A nanobody against an antitoxin toxin-binding domain

A tryptophan, flanked by aspartates and exposed backbone, marks the binding site on this target, an antitoxin Xre/MbcA/ParS-like toxin-binding domain-containing protein from a Gammaproteobacteria bacterium. All structures and binding effects described here are computed, not measured.

Target sequence: MVEAEKIAHVMGLNSTIHSLFDLSESVIHGLPKKVLPFTVKRLTKDSAVAKVISDKLVPPATFKRRKGALNTQESERIERLARVYATALDIWGNEDDARQFLFTPHTLLNQKKPVDMAFTELGARQVEQILEKLRYGLPV

Starting nanobody: QVQLVESGGALVQPGGSLRLSCAASGFTSIPNAMRWYRQAPGKEREWVAGMQVLLGLTSYEDSVKGRFTISRDDARNTVYLQMNSLKPEDTAVYYCNVRQGRDYWGQGTQVTVSS

The two are predicted to dock like this:
Amino acid sequence: MVEAEKIAHVMGLNSTIHSLFDLSESVIHGLPKKVLPFTVKRLTKDSAVAKVISDKLVPPATFKRRKGALNTQESERIERLARVYATALDIWGNEDDARQFLFTPHTLLNQKKPVDMAFTELGARQVEQILEKLRYGLPV
Amino acid sequence: QVQLVESGGALVQPGGSLRLSCAASGFTSIPNAMRWYRQAPGKEREWVAGMQVLLGLTSYEDSVKGRFTISRDDARNTVYLQMNSLKPEDTAVYYCNVRQGRDYWGQGTQVTVSS
């Protein structure tokens, strides 16, 4: 499992999150509103793709209404996607390779992109299982 | 102990071709990635091409796309860089990089493209 600090770094929270407990508490209480655009900018350089992902994480009207923090469910969705990206980044040590993994359809995911799978808990678990095998050089 | 040995660097005329090799040994598992970097005189080392090994995914820096091809021989644990339509700006020391838990680097091989 990738360290909580690496997940936090993807979300721009590396100054305040030093443990899994800190990360869990921050998600439960709601991540800062600015975490959404920060995290999405880490995932992709394409502004059109960024908008699609951002809107799926937090609907635009809802995001506009948030005054300082996201709710727990929104925060969980963002952390889940950030965790998948942080795991890929840790494996390959390169943002472009991590992005290539996330945005390339894979036969192991029934021709779906890992990023699209990571919008649900079970989908993210499937992606994380693949990532764990890849980390250790195991056939997937 | 991990060892990376690059070979195949040479002097070649513009428009020519070269094939670089990187023989990797001492790894206990299949590497996550195998990559080529280059460093021209007076410049920082830059990424050229890469492969996410188990996924079979390749990627290239824009200036070499369509001219360079990365490939791997699984049986020999060797990665290649086929370099076609070489230009003077391709002149550099080429380094092999292998990612497995951390980054490992070779000593480099000199490629010079000159008329």
């Amino acid at each position: 499992m990738v360290e909580a600090e690496k997940i936090a770094h993807v979300m721009g929270l590396n100054s305040t999150i030093h443990s899994l407990f800190d990360l869990s508490e921050s998600v439960i209480h709601g991540l800062p509103k600015k975490v959404l655009p920060f995290t999405v900018k880490r995932l992709t350089k394409d502004s059109a793709v960024a908008k699609v992902i951002s809107d799926k994480l937090v609907p635009p009207a809802t995001f506009k209404r948030r005054k300082g923090a996201l709710n727990t469910q929104e925060s969980e969705r963002i952390e889940r996607l950030a965790r998948v990206y942080a795991t890929a980044l840790d494996i390959w040590g390169n943002e472009d390779d991590a992005r290539q993994f996330l945005f390339t359809p894979h036969t192991l995911l029934n021709q779906k992109k890992p990023v699209d799978m990571a919008f649900t808990e079970l989908g993210a678990r499937q992606v994380e299982q693949i990532l764990e095998k890849l980390r250790y050089g195991l056939p997937v | 102990q991990v060892q990376l040995v690059e070979s195949g660097g040479a002097l070649v005329q513009p428009g020519g071709s070269l094939r670089l090799s990187c023989a990797a040994s001492g790894f206990t598992s299949i590497p996550n990635a195998m990559r080529w970097y280059r460093q021209a005189p007076g410049k920082e080392r830059e990424w050229v091409a890469g492969m996410q090994v188990l996924l079979g995914l390749t990627s290239y820096e824009d200036s070499v796309k369509g001219r360079f091809t990365i490939s791997r021989d699984d049986a020999r644990n060797t990665v290649y860089l086929q370099m076609n339509s070489l230009k003077p700006e391709d002149t550099a020391v080429y380094y092999c990089n292998v990612r497995q838990g951390r980054d490992y680097w070779g000593q480099g091989t000199q490629v010079t493209v000159s008329s």

Numbering runs sequentially along each chain, without an antibody scheme. Edited residues belong to the nanobody, and the residues they contact belong to the target. Each design is built on and compared with the current lead, initially the starting nanobody.

The first design makes Ser59→Thr in CDR2, where serine grazes Asp97 and Gln100. The substitution is predicted to reduce affinity sharply. No reliable complex emerges, and the serine's faint contacts do not explain why.

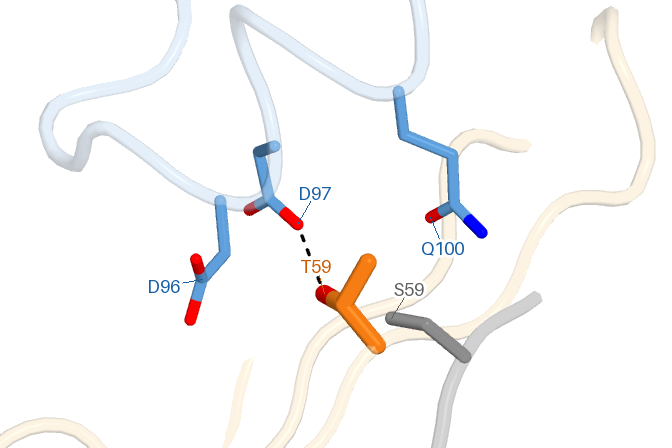
Ser59→Thr near Asp96, Asp97 and Gln100, with the old side chain gray, the new one orange and target residues blue. These views use one predicted model apiece and draw its polar contacts as dashes; the text counts only contacts that most of the models share.

Ile30→Leu/Leu54→Tyr changes a CDR1 residue that brushes Gly137 and a CDR2 residue resting against Leu134 and Gly137. With these edits, we expect much looser binding. Leu30 meets Gly137, and Tyr54 hydrogen-bonds to His106, but the nanobody's Leu55 loses Trp92, His106 and Leu134. The larger ring may displace its neighbor, though neither edit is tested alone.

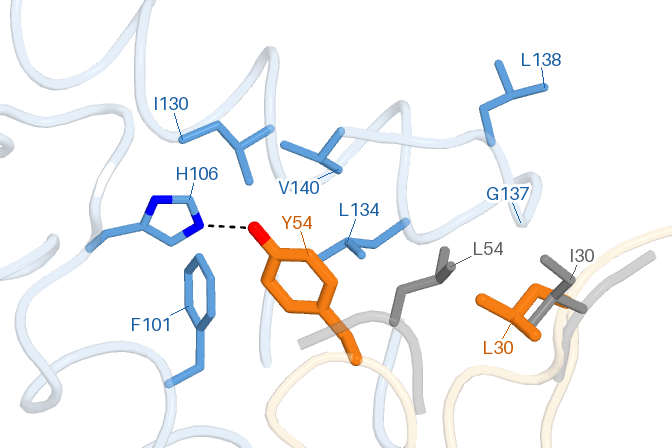
Ile30→Leu/Leu54→Tyr near target His106, Leu134 and Gly137.

Ser59→Ala removes the hydroxyl beside Asp97 and Gln100. The model suggests that this leaves affinity far lower, with no dependable placement. Both enlarging and trimming the serine fare badly, so size alone seems an unlikely explanation.

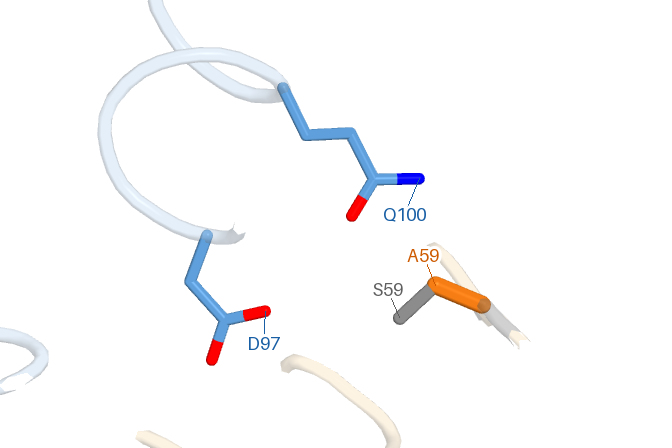
Ser59→Ala, overlaid on the earlier pose, near target Asp97 and Gln100.

Gln52→Met replaces a CDR2 glutamine that hydrogen-bonds to Trp92, Gln100 and the Asp97 backbone. The substitution enhances predicted affinity, and this design becomes the current lead. Methionine lies against the same residues without those bonds, while the nanobody's Leu55 slips off Phe101. A flexible, nonpolar chain probably suits the surface beside the tryptophan better than an amide that must shed water.

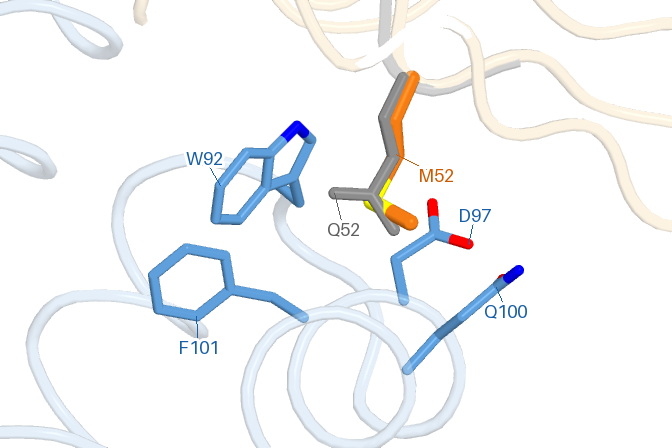
Gln52→Met near target Trp92, Asp97, Gln100 and Phe101.

Asn32→Asp/Arg35→Gly alters CDR1. Asn32 touches Ile91, bonds through its own backbone to Trp92, and hydrogen-bonds to the backbone of Leu134 and Arg135. Arg35 bonds to the Trp92 backbone and forms a salt bridge with Asp97. Here we should see much looser binding, according to the prediction. The complex is uncertain, plausibly because removing a positive charge and adding a negative one suits this acidic patch poorly.

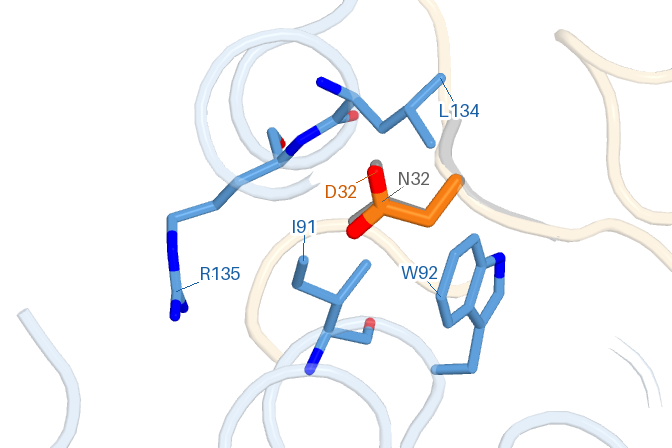
Asn32→Asp, overlaid on the earlier pose, near target Ile91, Trp92, Leu134 and Arg135.

Asn32→Leu/Arg99→Tyr changes the same asparagine and a CDR3 arginine that bonds to the backbone of Asp90 and Ile91 while lying against Trp92 and Gly93. The model puts affinity far lower and cannot settle the nanobody's position. Lost hydrogen bonds to the target backbone, from either edit, could be responsible.

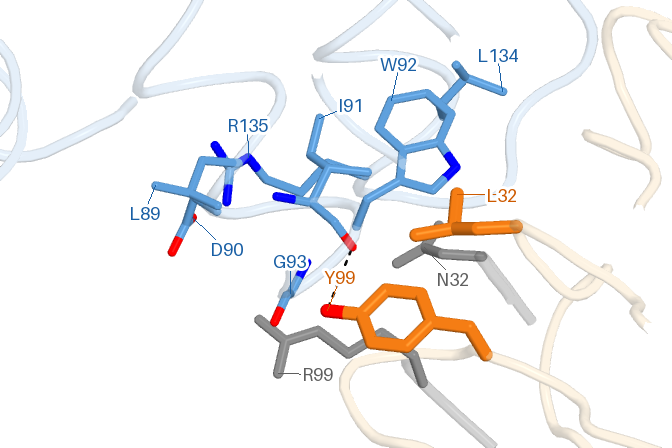
Asn32→Leu/Arg99→Tyr near target Asp90, Ile91, Trp92 and Arg135.

Ala33→Phe/Arg99→Val replaces that arginine along with a CDR1 alanine that skims Trp92. The pair greatly reduces computed affinity. No convincing arrangement results, perhaps through crowding by the phenyl ring or valine's inability to replace the arginine's bonds.

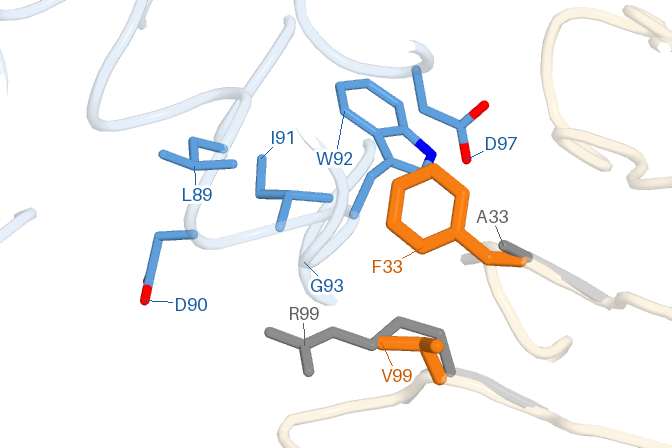
Ala33→Phe/Arg99→Val, overlaid on the earlier pose, near target Asp90, Ile91 and Trp92.

Ser29→Leu/Ile30→Leu faces the target's C-terminal tail. In the current lead, Ser29 lightly touches Tyr136 and Leu138 through Val140, while Ile30 leans on Leu138 and shares a backbone hydrogen bond with it. If we introduce both leucines, we expect far looser binding. The placement is unreliable, and either edit might disturb the fit of CDR1 along the tail.

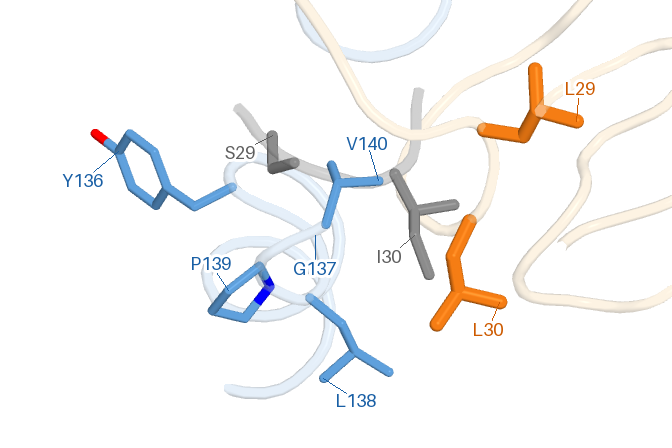
Ser29→Leu/Ile30→Leu, overlaid on the earlier pose, near target Tyr136 through Val140.

Ile30→Thr/Ser59→Arg changes that Leu138 contact and the serine beside Asp97 and Gln100. The model suggests higher affinity, making this the current lead, with Met52 retained. Thr30 only grazes Gly137, but Arg59 forms a salt bridge with Asp97, hydrogen-bonds to Asn94 and Gln100, and lies against Asp96. Its reach and charge offer a likely explanation, although this design cannot separate the edits.

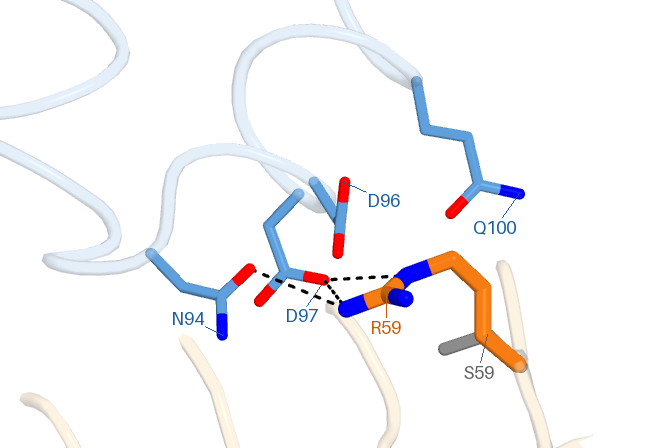
Ser59→Arg near target Asn94, Asp96, Asp97 and Gln100.

Leu54→Gly/Leu55→Asn removes the leucine on Leu134 and Gly137 and its neighbor, now nestled among Trp92, Phe101, His106 and Leu134. The substitutions are predicted to reduce affinity severely. No clear binding mode remains, probably because a largely hydrophobic patch loses its nonpolar cover.

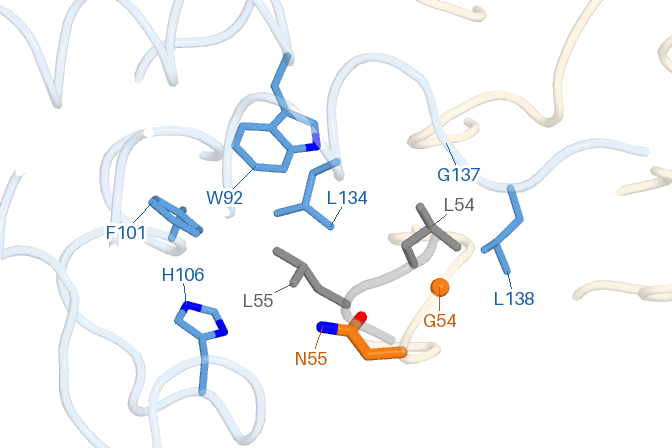
Leu54→Gly/Leu55→Asn, overlaid on the earlier pose, near target Trp92, Phe101, His106 and Leu134.

Asn32→Gln/Leu54→Gly removes Leu54 again and lengthens the amide that bonds to the Leu134 and Arg135 backbone. We expect roughly steady binding, and the current lead stays. Gln32 keeps the bonds to Trp92 and Arg135, Gly54 makes little contact, and the nanobody's Thr30 and Arg99 gain packing. Unless these shifts compensate for losing Leu54, the previous design's drop points mainly to Leu55.

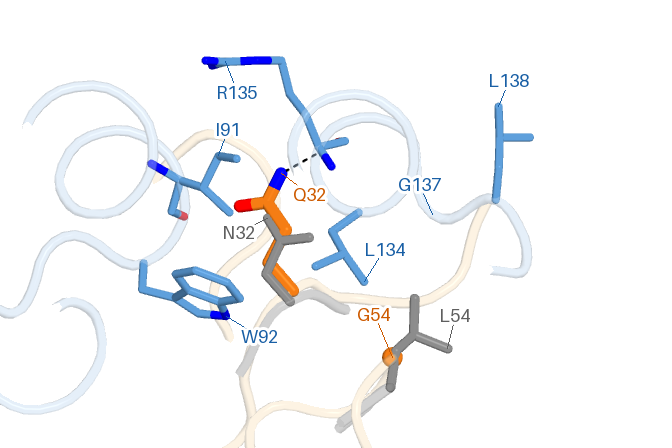
Asn32→Gln/Leu54→Gly near target Ile91, Trp92, Leu134 and Arg135.

Ser29→Leu/Arg59→Ser replaces a serine that now hydrogen-bonds to the Tyr136 backbone and withdraws the arginine from Asp97. The model leaves affinity far lower than before. The complex is poorly defined, and either lost polar contact could contribute.

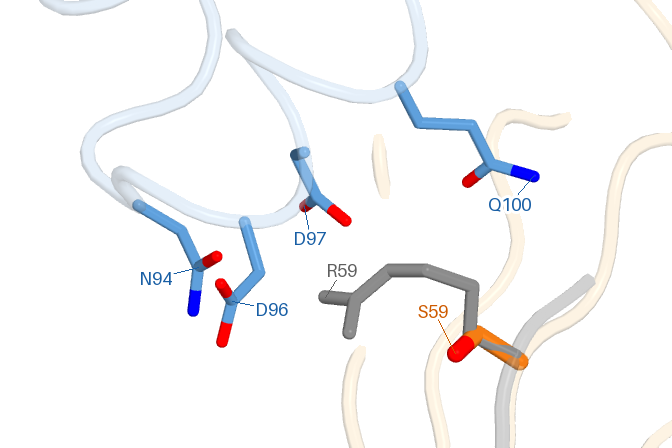
Arg59→Ser, overlaid on the earlier pose, near target Asn94, Asp96, Asp97 and Gln100.

Ser29→Thr/Arg35→Met changes that serine and the arginine linking the Trp92 backbone with Asp97. The pair strongly reduces predicted affinity, leaving no trustworthy structure. Methionine cannot form the salt bridge, though threonine's extra methyl group may also matter.

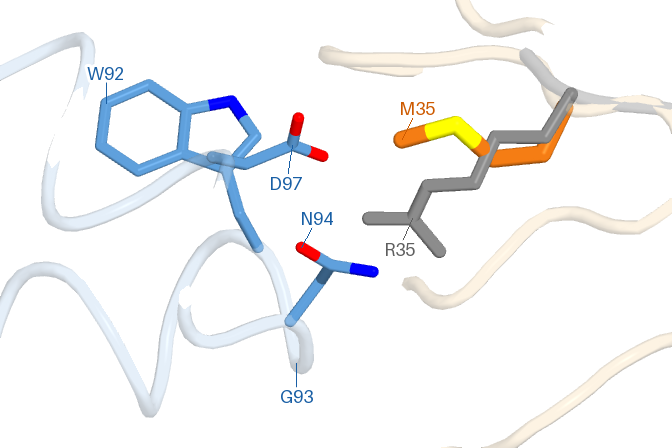
Arg35→Met, overlaid on the earlier pose, near target Trp92 and Asp97.

Arg59→Asn alone shortens the side chain spanning Asn94, Asp96, Asp97 and Gln100. If we introduce it, we expect looser binding. Asparagine retains only packing against Gln100, which supports the inference that the arginine's charge and hydrogen bonds help.

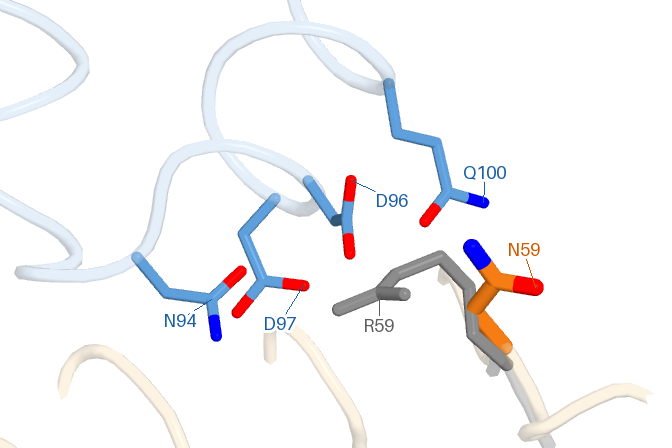
Arg59→Asn near target Asn94, Asp96, Asp97 and Gln100.

Ser29→Leu/Arg99→Tyr replaces residues bonded to the target backbone at Tyr136 and at Asp90 and Ile91. The model suggests much lower affinity and finds no secure docking. Both edits appear in earlier unfavorable pairs, so the blame cannot be divided here.

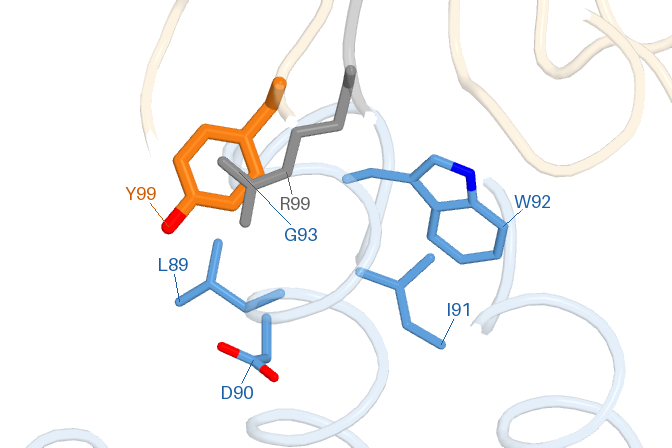
Arg99→Tyr near target Asp90, Ile91 and Trp92.

Asn32→Ser/Thr58→Val shortens the asparagine touching Ile91, Trp92, Leu134 and Arg135 and changes a CDR2 threonine that brushes Gln100. The pair is about neutral for predicted affinity and is not carried forward. Ser32 keeps only its backbone bond to Trp92, Val58 makes no lasting contact, and the nanobody's Met52 gains Phe101. The asparagine's amide therefore seems dispensable in this setting.

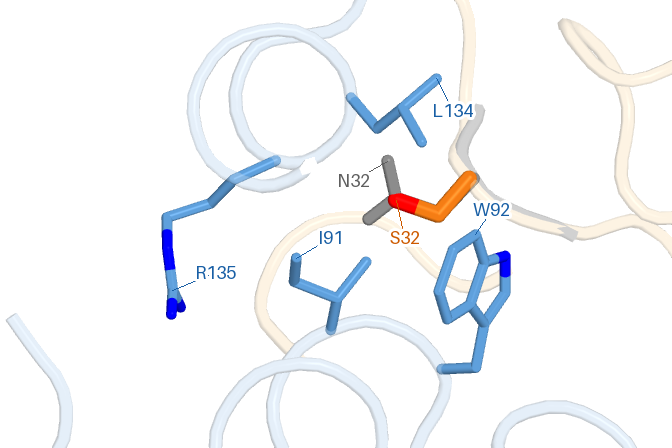
Asn32→Ser near target Ile91, Trp92, Leu134 and Arg135.

Phe27→Trp/Leu55→Phe enlarges a CDR1 residue with no stable target contact and the leucine among Trp92, Phe101, His106 and Leu134. With both, we expect much looser binding. Trp27 stays off the target and Phe55 keeps the leucine's partners, but the nanobody's Asn32 loses its bonds to Trp92 and Arg135. Added bulk at either position may shift CDR1.

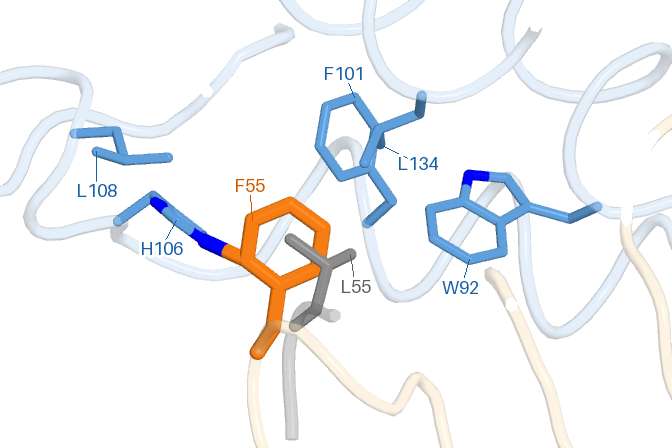
Leu55→Phe near target Trp92, Phe101, His106 and Leu134.

Ser29→Leu alone replaces the serine bonded to the Tyr136 backbone. The model leaves affinity far lower, with the nanobody's position unresolved. Leucine lacks the hydroxyl and may crowd the tail. This edit could by itself account for the earlier pairs containing it, so they say little about its partners.

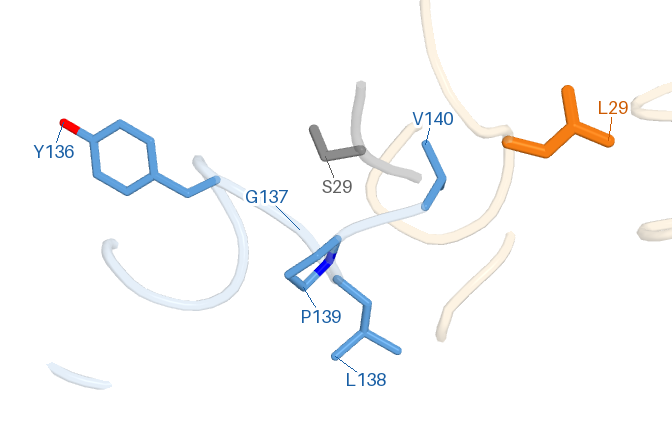
Ser29→Leu, overlaid on the earlier pose, near target Tyr136 through Val140.

The best design overall carries Ile30→Thr/Gln52→Met/Ser59→Arg. It is predicted to bind far better than the starting nanobody, and its interface is modelled with confidence.

Final nanobody: QVQLVESGGALVQPGGSLRLSCAASGFTSTPNAMRWYRQAPGKEREWVAGMMVLLGLTRYEDSVKGRFTISRDDARNTVYLQMNSLKPEDTAVYYCNVRQGRDYWGQGTQVTVSS

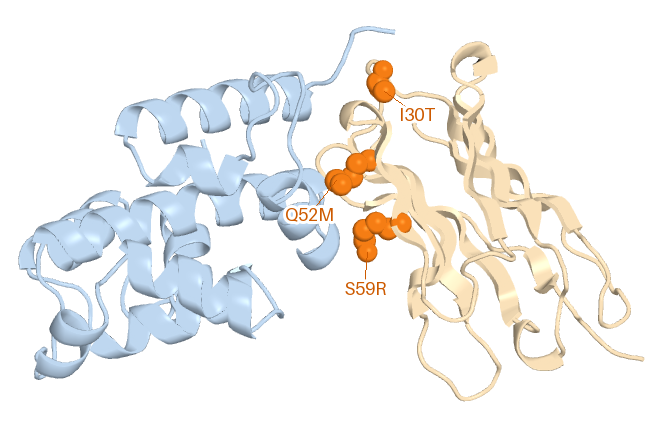
The final complex, with the target pale blue, the nanobody pale orange and the changed side chains as orange spheres.

The predictions favor a nonpolar center around the target's Trp92, supplied by methionine at nanobody position 52 and leucine at 55, with Leu57 resting on the target's Gln100 and Thr104. Around that center they favor arginines: at 35 and 59 to pair with Asp97, and at 99 to reach the backbone of Asp90 and Ile91. Position 29 is best left a small, polar serine facing the Tyr136 backbone. The evidence for 29, 52 and 59 includes single edits, whereas that for 35, 55 and 99 rests on pairs, and 57 is untested.

Glutamine or serine at 32, glycine at 54 and valine at 58 appear tolerated in the combinations tried. The predictions argue against leucine at 29 and short side chains at 59 and, less directly, against aromatic bulk at 33, 54 or 55, a polar residue at 55, and giving up positive charge opposite the target's aspartates.